# Design review of a minibinder against a DUF1579 domain-containing protein

Target, a DUF1579 domain-containing protein from Mucilaginibacter: MIIKKKPKPNPELKKLDKLVGIWNVSGEVCGQVSYSWMEGGFFLVQYVDLEGAKGLEFIGYDEEKGVLRSHYFDDDGKVLEYTYKINETDHIVSIDMPGIKGDFNGKYSNNGNTISGNWHWKQNGEELGYKAIFTKVHLS

Starting minibinder: MTLTLDVVVKTQKELFTAMTEFLDRVAEEQRKRQKGTKVEFQELRAKYEDDQIHAHAELTLKN

Predicted structure:
Amino acid sequence: MIIKKKPKPNPELKKLDKLVGIWNVSGEVCGQVSYSWMEGGFFLVQYVDLEGAKGLEFIGYDEEKGVLRSHYFDDDGKVLEYTYKINETDHIVSIDMPGIKGDFNGKYSNNGNTISGNWHWKQNGEELGYKAIFTKVHLS
Amino acid sequence: MTLTLDVVVKTQKELFTAMTEFLDRVAEEQRKRQKGTKVEFQELRAKYEDDQIHAHAELTLKN
Repeated sequence: MIIKKKPKPNPELKKLDKLVGIWNVSGEVCGQVSYSWMEGGFFLVQYVDLEGAKGLEFIGYDEEKGVLRSHYFDDDGKVLEYTYKINETDHIVSIDMPGIKGDFNGKYSNNGNTISGNWHWKQNGEELGYKAIFTKVHLS
Repeated sequence: MTLTLDVVVKTQKELFTAMTEFLDRVAEEQRKRQKGTKVEFQELRAKYEDDQIHAHAELTLKN
């Protein structure tokens, strides 16, 4: 007997649900980011509007590698690939590409409505980083 | 310039691969254009239909 099932987004993608909405970013970098699901739930789309960074990001689940993986396109012609590790307390974003290696180590607080963390990365031998706080916008 | 993905696949693995290949093509086209070229999406959807996933993505490169 063959039981057919409707394909569903990988359960790992549900870890991204807490990101959906609009976030104000403060600290050493300021601006706004927002996340919304692509219809169907297979990709989360992030819009980035920060000082020094404007871009668009697609986050999906790479079943072959077993990770949440994204493509980020900025308005400066850069294309970056990230991986995400998200659980109840941690929001970790990693980059490991030729000439760039680093991560954002973030912690959730305020019932999931705040992410506080730091980017640290090495680019062509130079150590770089900044602190940022993401605060979810509530309309109700 | 508008780039379009329009595919029918059976699995999320195949969908992710197709989307990755599409986004790599978008990135290649963006690199050919000058600094400040923006990627803007017009339409993004994936829909389960007839035991398959029908995916459409439409992205525009603008100065």

Every structure and binding outcome described here was predicted by computation, and none was measured.

## The far end of the helix and the adjoining loop

The binder changes Gln30→His and Val39→Glu were checked together in silico, and predicted binding looked unchanged. On the helix, His30 kept the hydrogen bond that Gln30 had made to the backbone of target Asp74 and added one to the backbone of target Gly77. On the second strand, Glu39 lay against target Phe73 as valine had. The starting design remained the parent, the best design so far and the basis for the next variant.

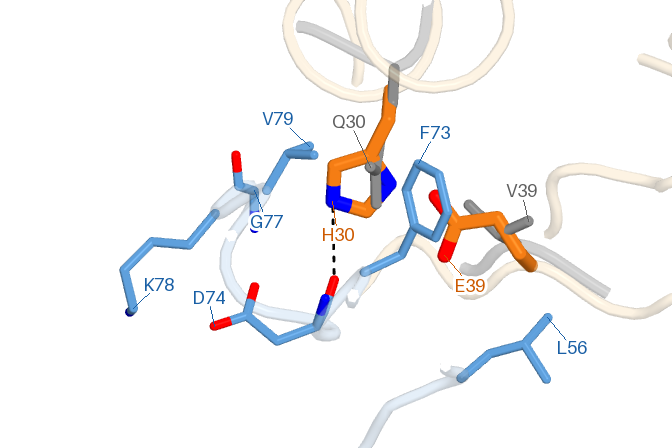
Gln30→His and Val39→Glu are shown near target Phe73, Asp74 and Gly77, with old side chains in gray, new ones in orange and target residues in blue. Each close-up shows one of several predicted models, with close polar atoms joined by dashes; some don't hold up in repeat predictions, and the text doesn't count them.

Versus the parent, the Gln34→Gly variant was predicted to be an equally good binder. Neither residue held a steady contact with the target from this loop position, which may explain why the side chain was dispensable. The change was not kept.

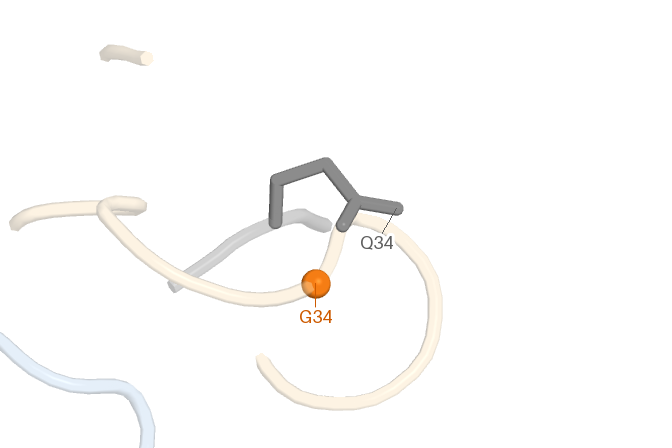
Gln34→Gly is shown with no target residue close enough to draw.

## The helix face and its flanking contacts

Thr17→Arg with Ala46→Leu probably left the binder holding the target more tightly, according to the prediction. Thr17 on the helix had no lasting partner, whereas Arg17 formed a salt bridge with target Glu64. On the second strand, Leu46 retained a backbone hydrogen bond to target Glu39 and contact with target Phe42, and also packed against Glu39. Binder Gln12 shifted from target Pro9 and Asn10 toward Tyr61 and Glu63. Charge pairing, fuller packing or both could have helped, and the pair entered the new parent.

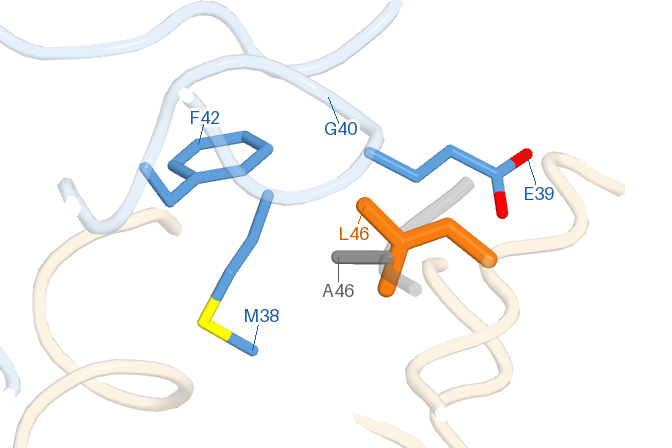
Ala46→Leu is shown beside target Met38, Glu39, Gly40 and Phe42.

Thr20→Ile and Leu23→Asp were evaluated next, and this binder was predicted to bind far more weakly than the parent. In the middle of the helix, Thr20 had rested on target His71, and Leu23 on target Phe58, His71 and Phe73. The variant could not be placed reliably on the target. Burying a carboxylate among aromatic rings is a likely cause, although the effect of Ile20 was not separated out. Both changes were dropped.

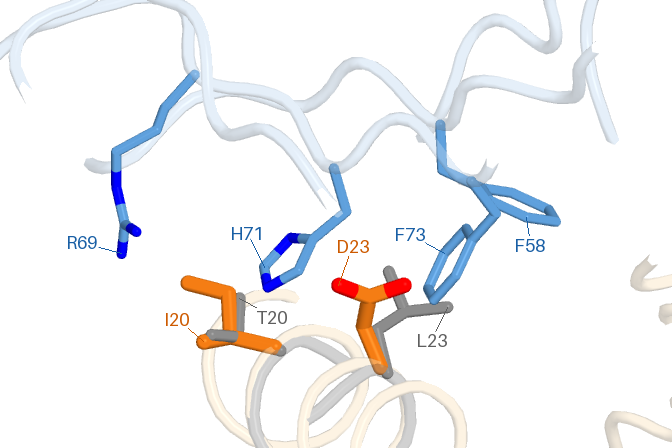
Leu23→Asp and Thr20→Ile are overlaid on the parent's pose, with target Phe58, Arg69, His71 and Phe73.

The affinity of the variant carrying Val26→Arg and Thr37→Phe was estimated to be far lower than the parent's. Val26 on the helix had leaned on target Phe73, while Arg26 found no stable partner. Loop position 37 only grazed the target around Asp74 and Asp75 with either side chain. Binder Phe41 and Leu46 also lost contacts, though others appeared elsewhere. Placing a long, charged residue at a hydrophobic patch plausibly did harm, but neither change was tested alone. The parent stayed.

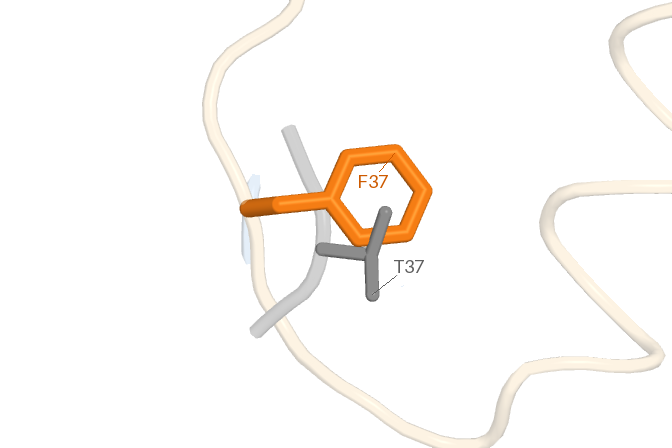
Thr37→Phe is shown with no target residue near enough to include.

For Phe16→Ser with Leu23→Ala, the verdict was much worse predicted binding. Phe16 had nestled among target Phe43, Gly60, Tyr61, Asp62 and Arg69, and Leu23 had covered the neighboring aromatic patch. With both helix residues shortened, no dependable binding arrangement emerged. The loss of so much nonpolar surface probably explains this, though the share of each position is unknown. The variant was discarded.

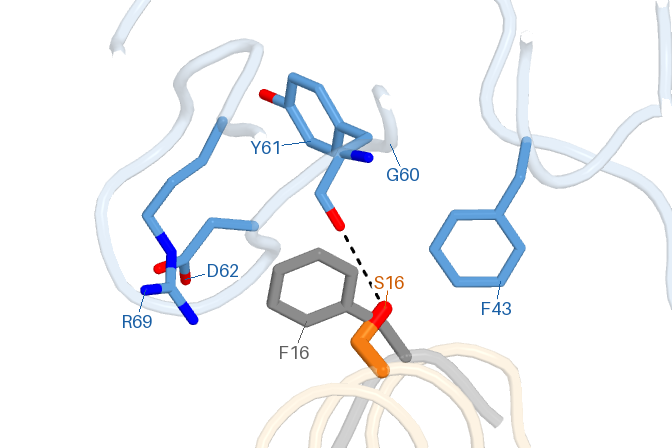
Phe16→Ser is shown among target Phe43, Gly60, Tyr61, Asp62 and Arg69.

## Hydrophobic contacts from the strands and early helix

Checked in silico, Phe41→Val looked like an upgrade in predicted binding. On the second strand, Phe41 had touched target Met38, Leu56 and Phe58, while Val41 reached only Leu56. Binder Leu44 gained contact with target Phe58 as binder Met19 lost it, and binder Gln12 gained hydrogen bonds to target Asn10 and Glu63. Valine favors strands, and its smaller size may have let neighboring residues settle better. Val41 was carried forward.

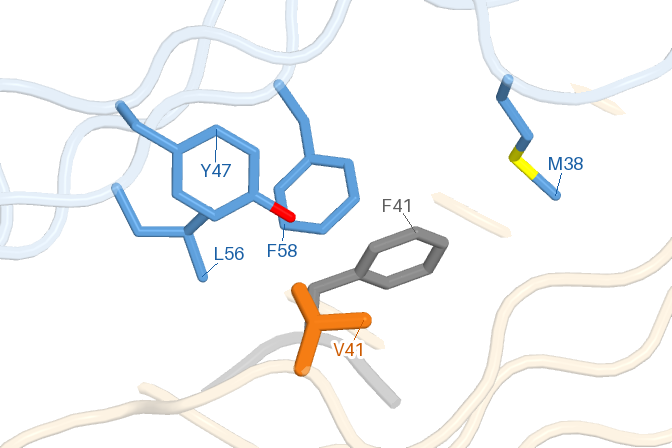
Phe41→Val is shown with target Met38, Tyr47, Leu56 and Phe58.

Against this parent, the Leu15→Gly variant was predicted to be by far the weaker binder. Leu15 had sat against target Phe42 and Phe43, and without it the binder's placement became uncertain. Glycine offers those rings no side chain and also tends to destabilize helices, so both effects may have contributed. Leu15 was retained.

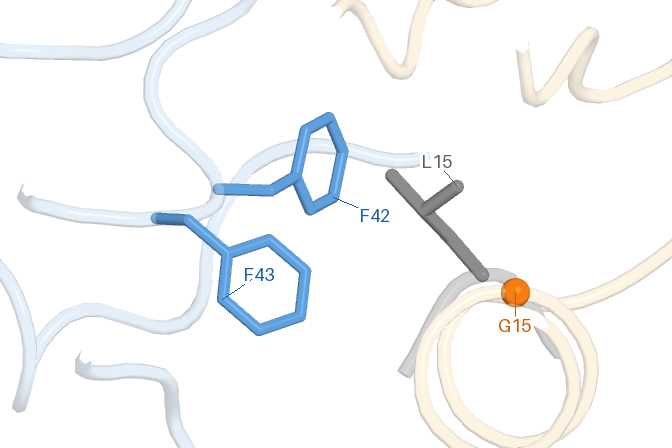
Leu15→Gly is shown next to target Phe42 and Phe43.

Tyr48→Thr with Leu59→Val was expected to leave the binder holding the target much less tightly. Thr48 on the second strand still met target Lys6 and Pro7, as tyrosine had. On the third strand, Val59 lost the contact that leucine had made with target Phe58, and binder Leu46 lost its backbone hydrogen bond to target Glu39. Valine may have been too short, but a cost from Thr48 cannot be excluded. Neither change was kept.

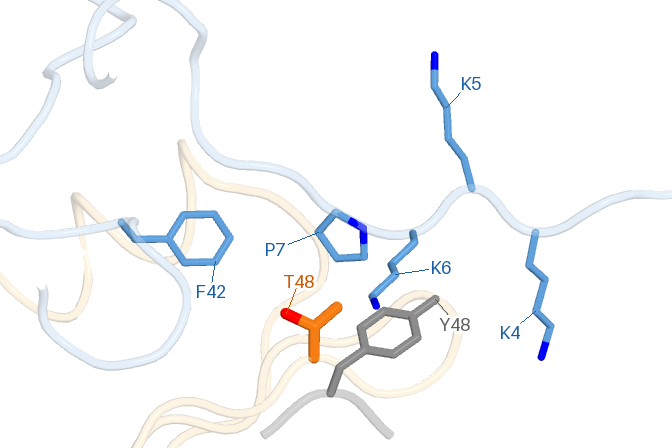
Tyr48→Thr is shown near target Lys4, Lys5, Lys6, Pro7 and Phe42.

## Contacts with the target's acidic loop and N-terminal segment

On evaluation, the Gln30→Ala binder was computed to bind more strongly than the parent. Both residues lay against target Gly77, but with alanine the backbone of binder Gly36 and Thr37 formed hydrogen bonds to target Asp76. Binder Met19 also regained target Phe58. A small, helix-favoring residue may have let the two loops approach more closely. This variant became the parent.

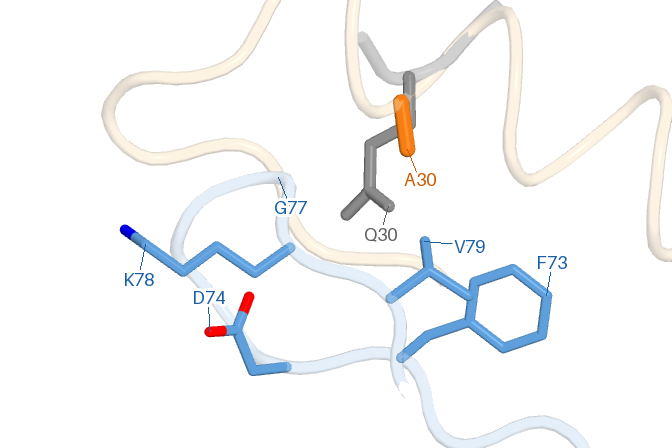
Gln30→Ala is shown with target Phe73, Asp74, Gly77 and Val79.

The Lys35→Arg variant's affinity was estimated to be close to the parent's. In the binder's loop, Lys35 had only brushed target Asp76, whereas Arg35 made a salt bridge to it. Ion pairs at an interface edge compete with water, which may be why this one added little. Lys35 stayed.

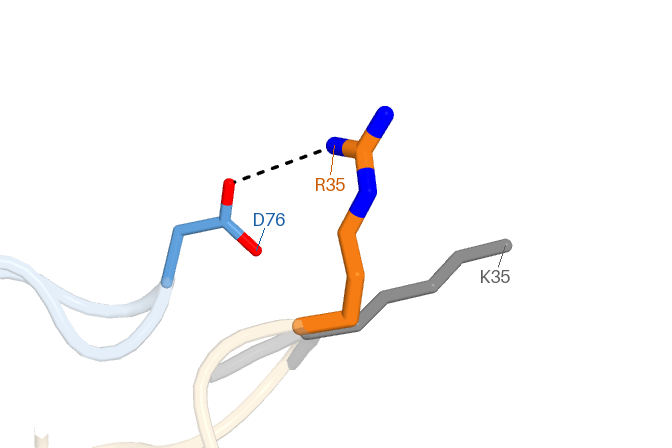
Lys35→Arg is shown beside target Asp76.

For Gln34→Gly with Tyr48→Val, the result was better predicted binding. Gly34 gave up a backbone hydrogen bond that Gln34 made to target Gly77 in this parent. Val48 stayed against target Lys6 and Pro7 but lost tyrosine's contact with target Phe42 and its hydrogen bond to the Pro7 backbone. The gains lay elsewhere, as binder Arg31 engaged target Val79 and binder Leu46 reached target Met38, so the changed residues' own contacts do not explain the result. Gly34 alone had been neutral, but in a different parent, which leaves the credit uncertain. Both changes were carried forward.

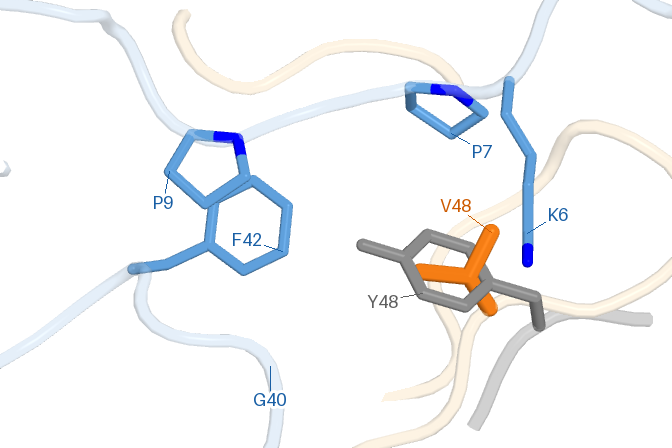
Tyr48→Val is shown with target Lys6, Pro7, Pro9 and Phe42.

An in silico check of Arg31→Ser left predicted binding about level. Near the end of the helix, Arg31 had packed against target Val79 and bonded to its backbone. Ser31 instead made a backbone hydrogen bond with target Gly77, which binder Ala30 now also contacted. The exchange appeared to balance out, and the parent kept Arg31.

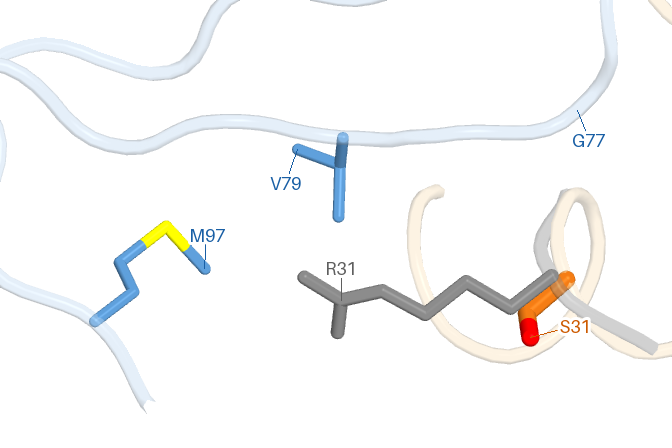
Arg31→Ser is shown near target Gly77, Val79 and Met97.

## The helix ends and the third strand

Compared with the parent, the variant with Gln12→Lys and Lys13→Glu was predicted to bind equally well. Early in the helix, Lys12 lost glutamine's hydrogen bond to the backbone of target Tyr61, kept target Phe42 and Glu63, and reached target Asn10. Lys13 had lain against target Glu64, while Glu13 sat by the like charge of target Glu63. Solvent may have softened that repulsion, or the changes may have offset each other. Neither was adopted.

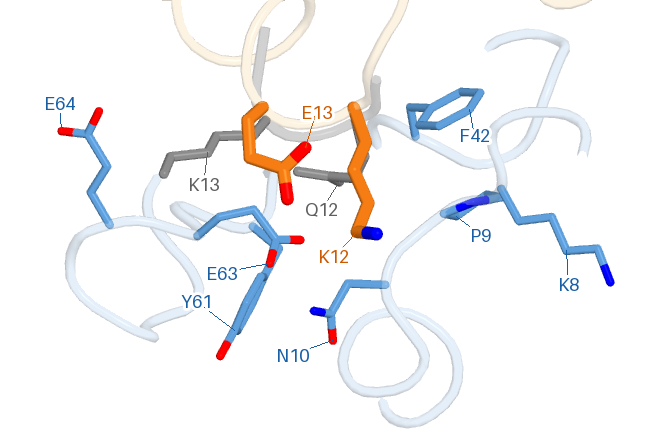
Gln12→Lys and Lys13→Glu are shown with target Asn10, Phe42, Tyr61, Glu63 and Glu64.

As modelled, Leu59→Phe probably left the binder holding the target less tightly. Phe59 still met target Phe58 from the third strand, but binder Met19, Thr37 and Leu46 lost contacts with target Met38, Asp76 and Glu39, respectively. The bulkier ring may have nudged the binder out of its close fit. Leu59 was kept.

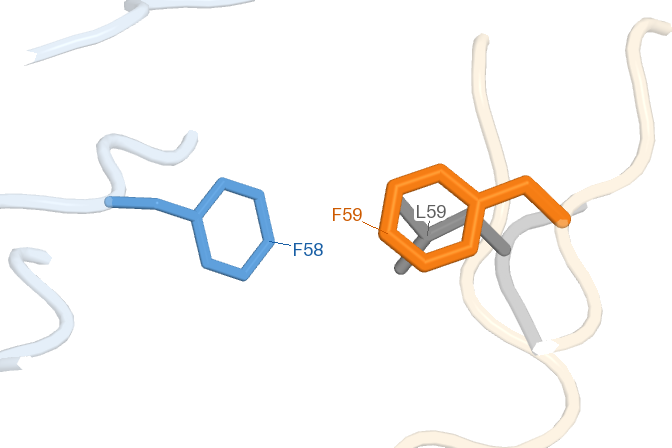
Leu59→Phe is shown against target Phe58.

When Ala30→Ser was evaluated, the binder was predicted to bind about as strongly as the parent. Ala30 had only skimmed target Gly77 and Val79 in this parent, while Ser30 hydrogen-bonded to the Gly77 backbone. As with histidine earlier, an added polar contact here brought no clear benefit, perhaps because it merely replaced a bond to water. Ala30 remained.

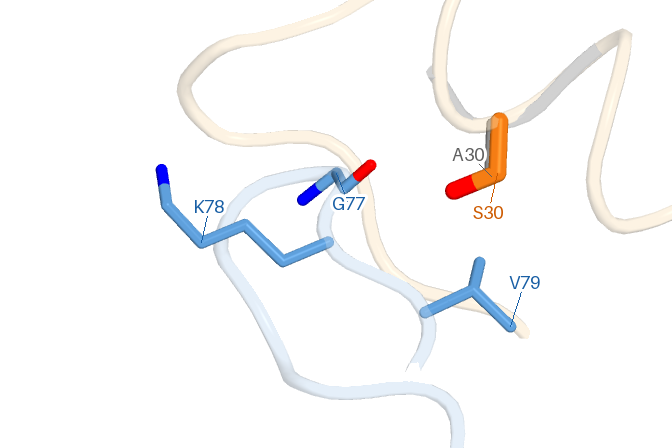
Ala30→Ser is shown beside target Gly77, Lys78 and Val79.

## The whole interface

The best design overall carried Thr17→Arg, Gln30→Ala, Gln34→Gly, Phe41→Val, Ala46→Leu and Tyr48→Val. It was predicted to bind far better than the starting design, and its interface was modelled with confidence.

Its sequence: MTLTLDVVVKTQKELFRAMTEFLDRVAEEARKRGKGTKVEVQELRLKVEDDQIHAHAELTLKN

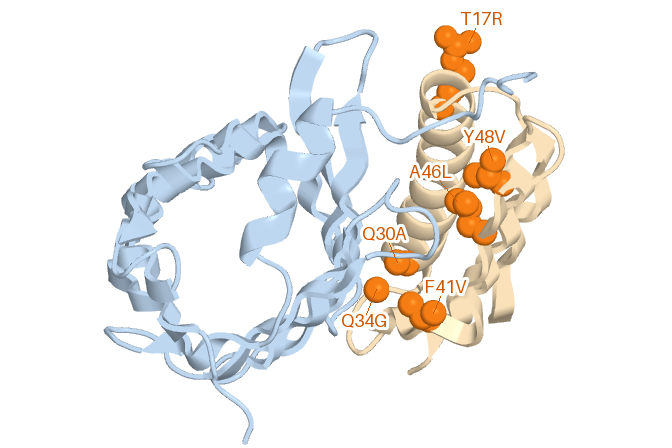
The whole complex is shown with the target in pale blue, the binder in pale orange and the side chains that differ from the start as orange spheres.

The predictions favored a hydrophobic helix face laid across the target's aromatic residues. Binder Leu15 covered target Phe42 and Phe43, binder Phe16 lay between target Phe43 and Arg69, and binder Leu23 and Val26 shared target Phe73. Every variant that stripped or charged these side chains fared far worse, although only Leu15 was tested alone.

On the binder's strands, the predictions favored aliphatic residues of fitting size. Valine outperformed phenylalanine at 41, and leucine at 46 and valine at 48 each arrived in an improved pair. Leucine suited position 59 opposite target Phe58, where phenylalanine was worse and valine belonged to a much worse pair.

Around the edges, the favored designs had binder Arg17 paired with target Glu64, a small Ala30, and a loop backbone bonded to target Asp76 and Gly77. Binder positions 12, 13, 31 and 35 tolerated the polar replacements tried without gaining from them. The predictions therefore favored preserving the nonpolar core, keeping charge out of it and avoiding extra bulk at 41 and 59 over simply adding polar contacts at the rim.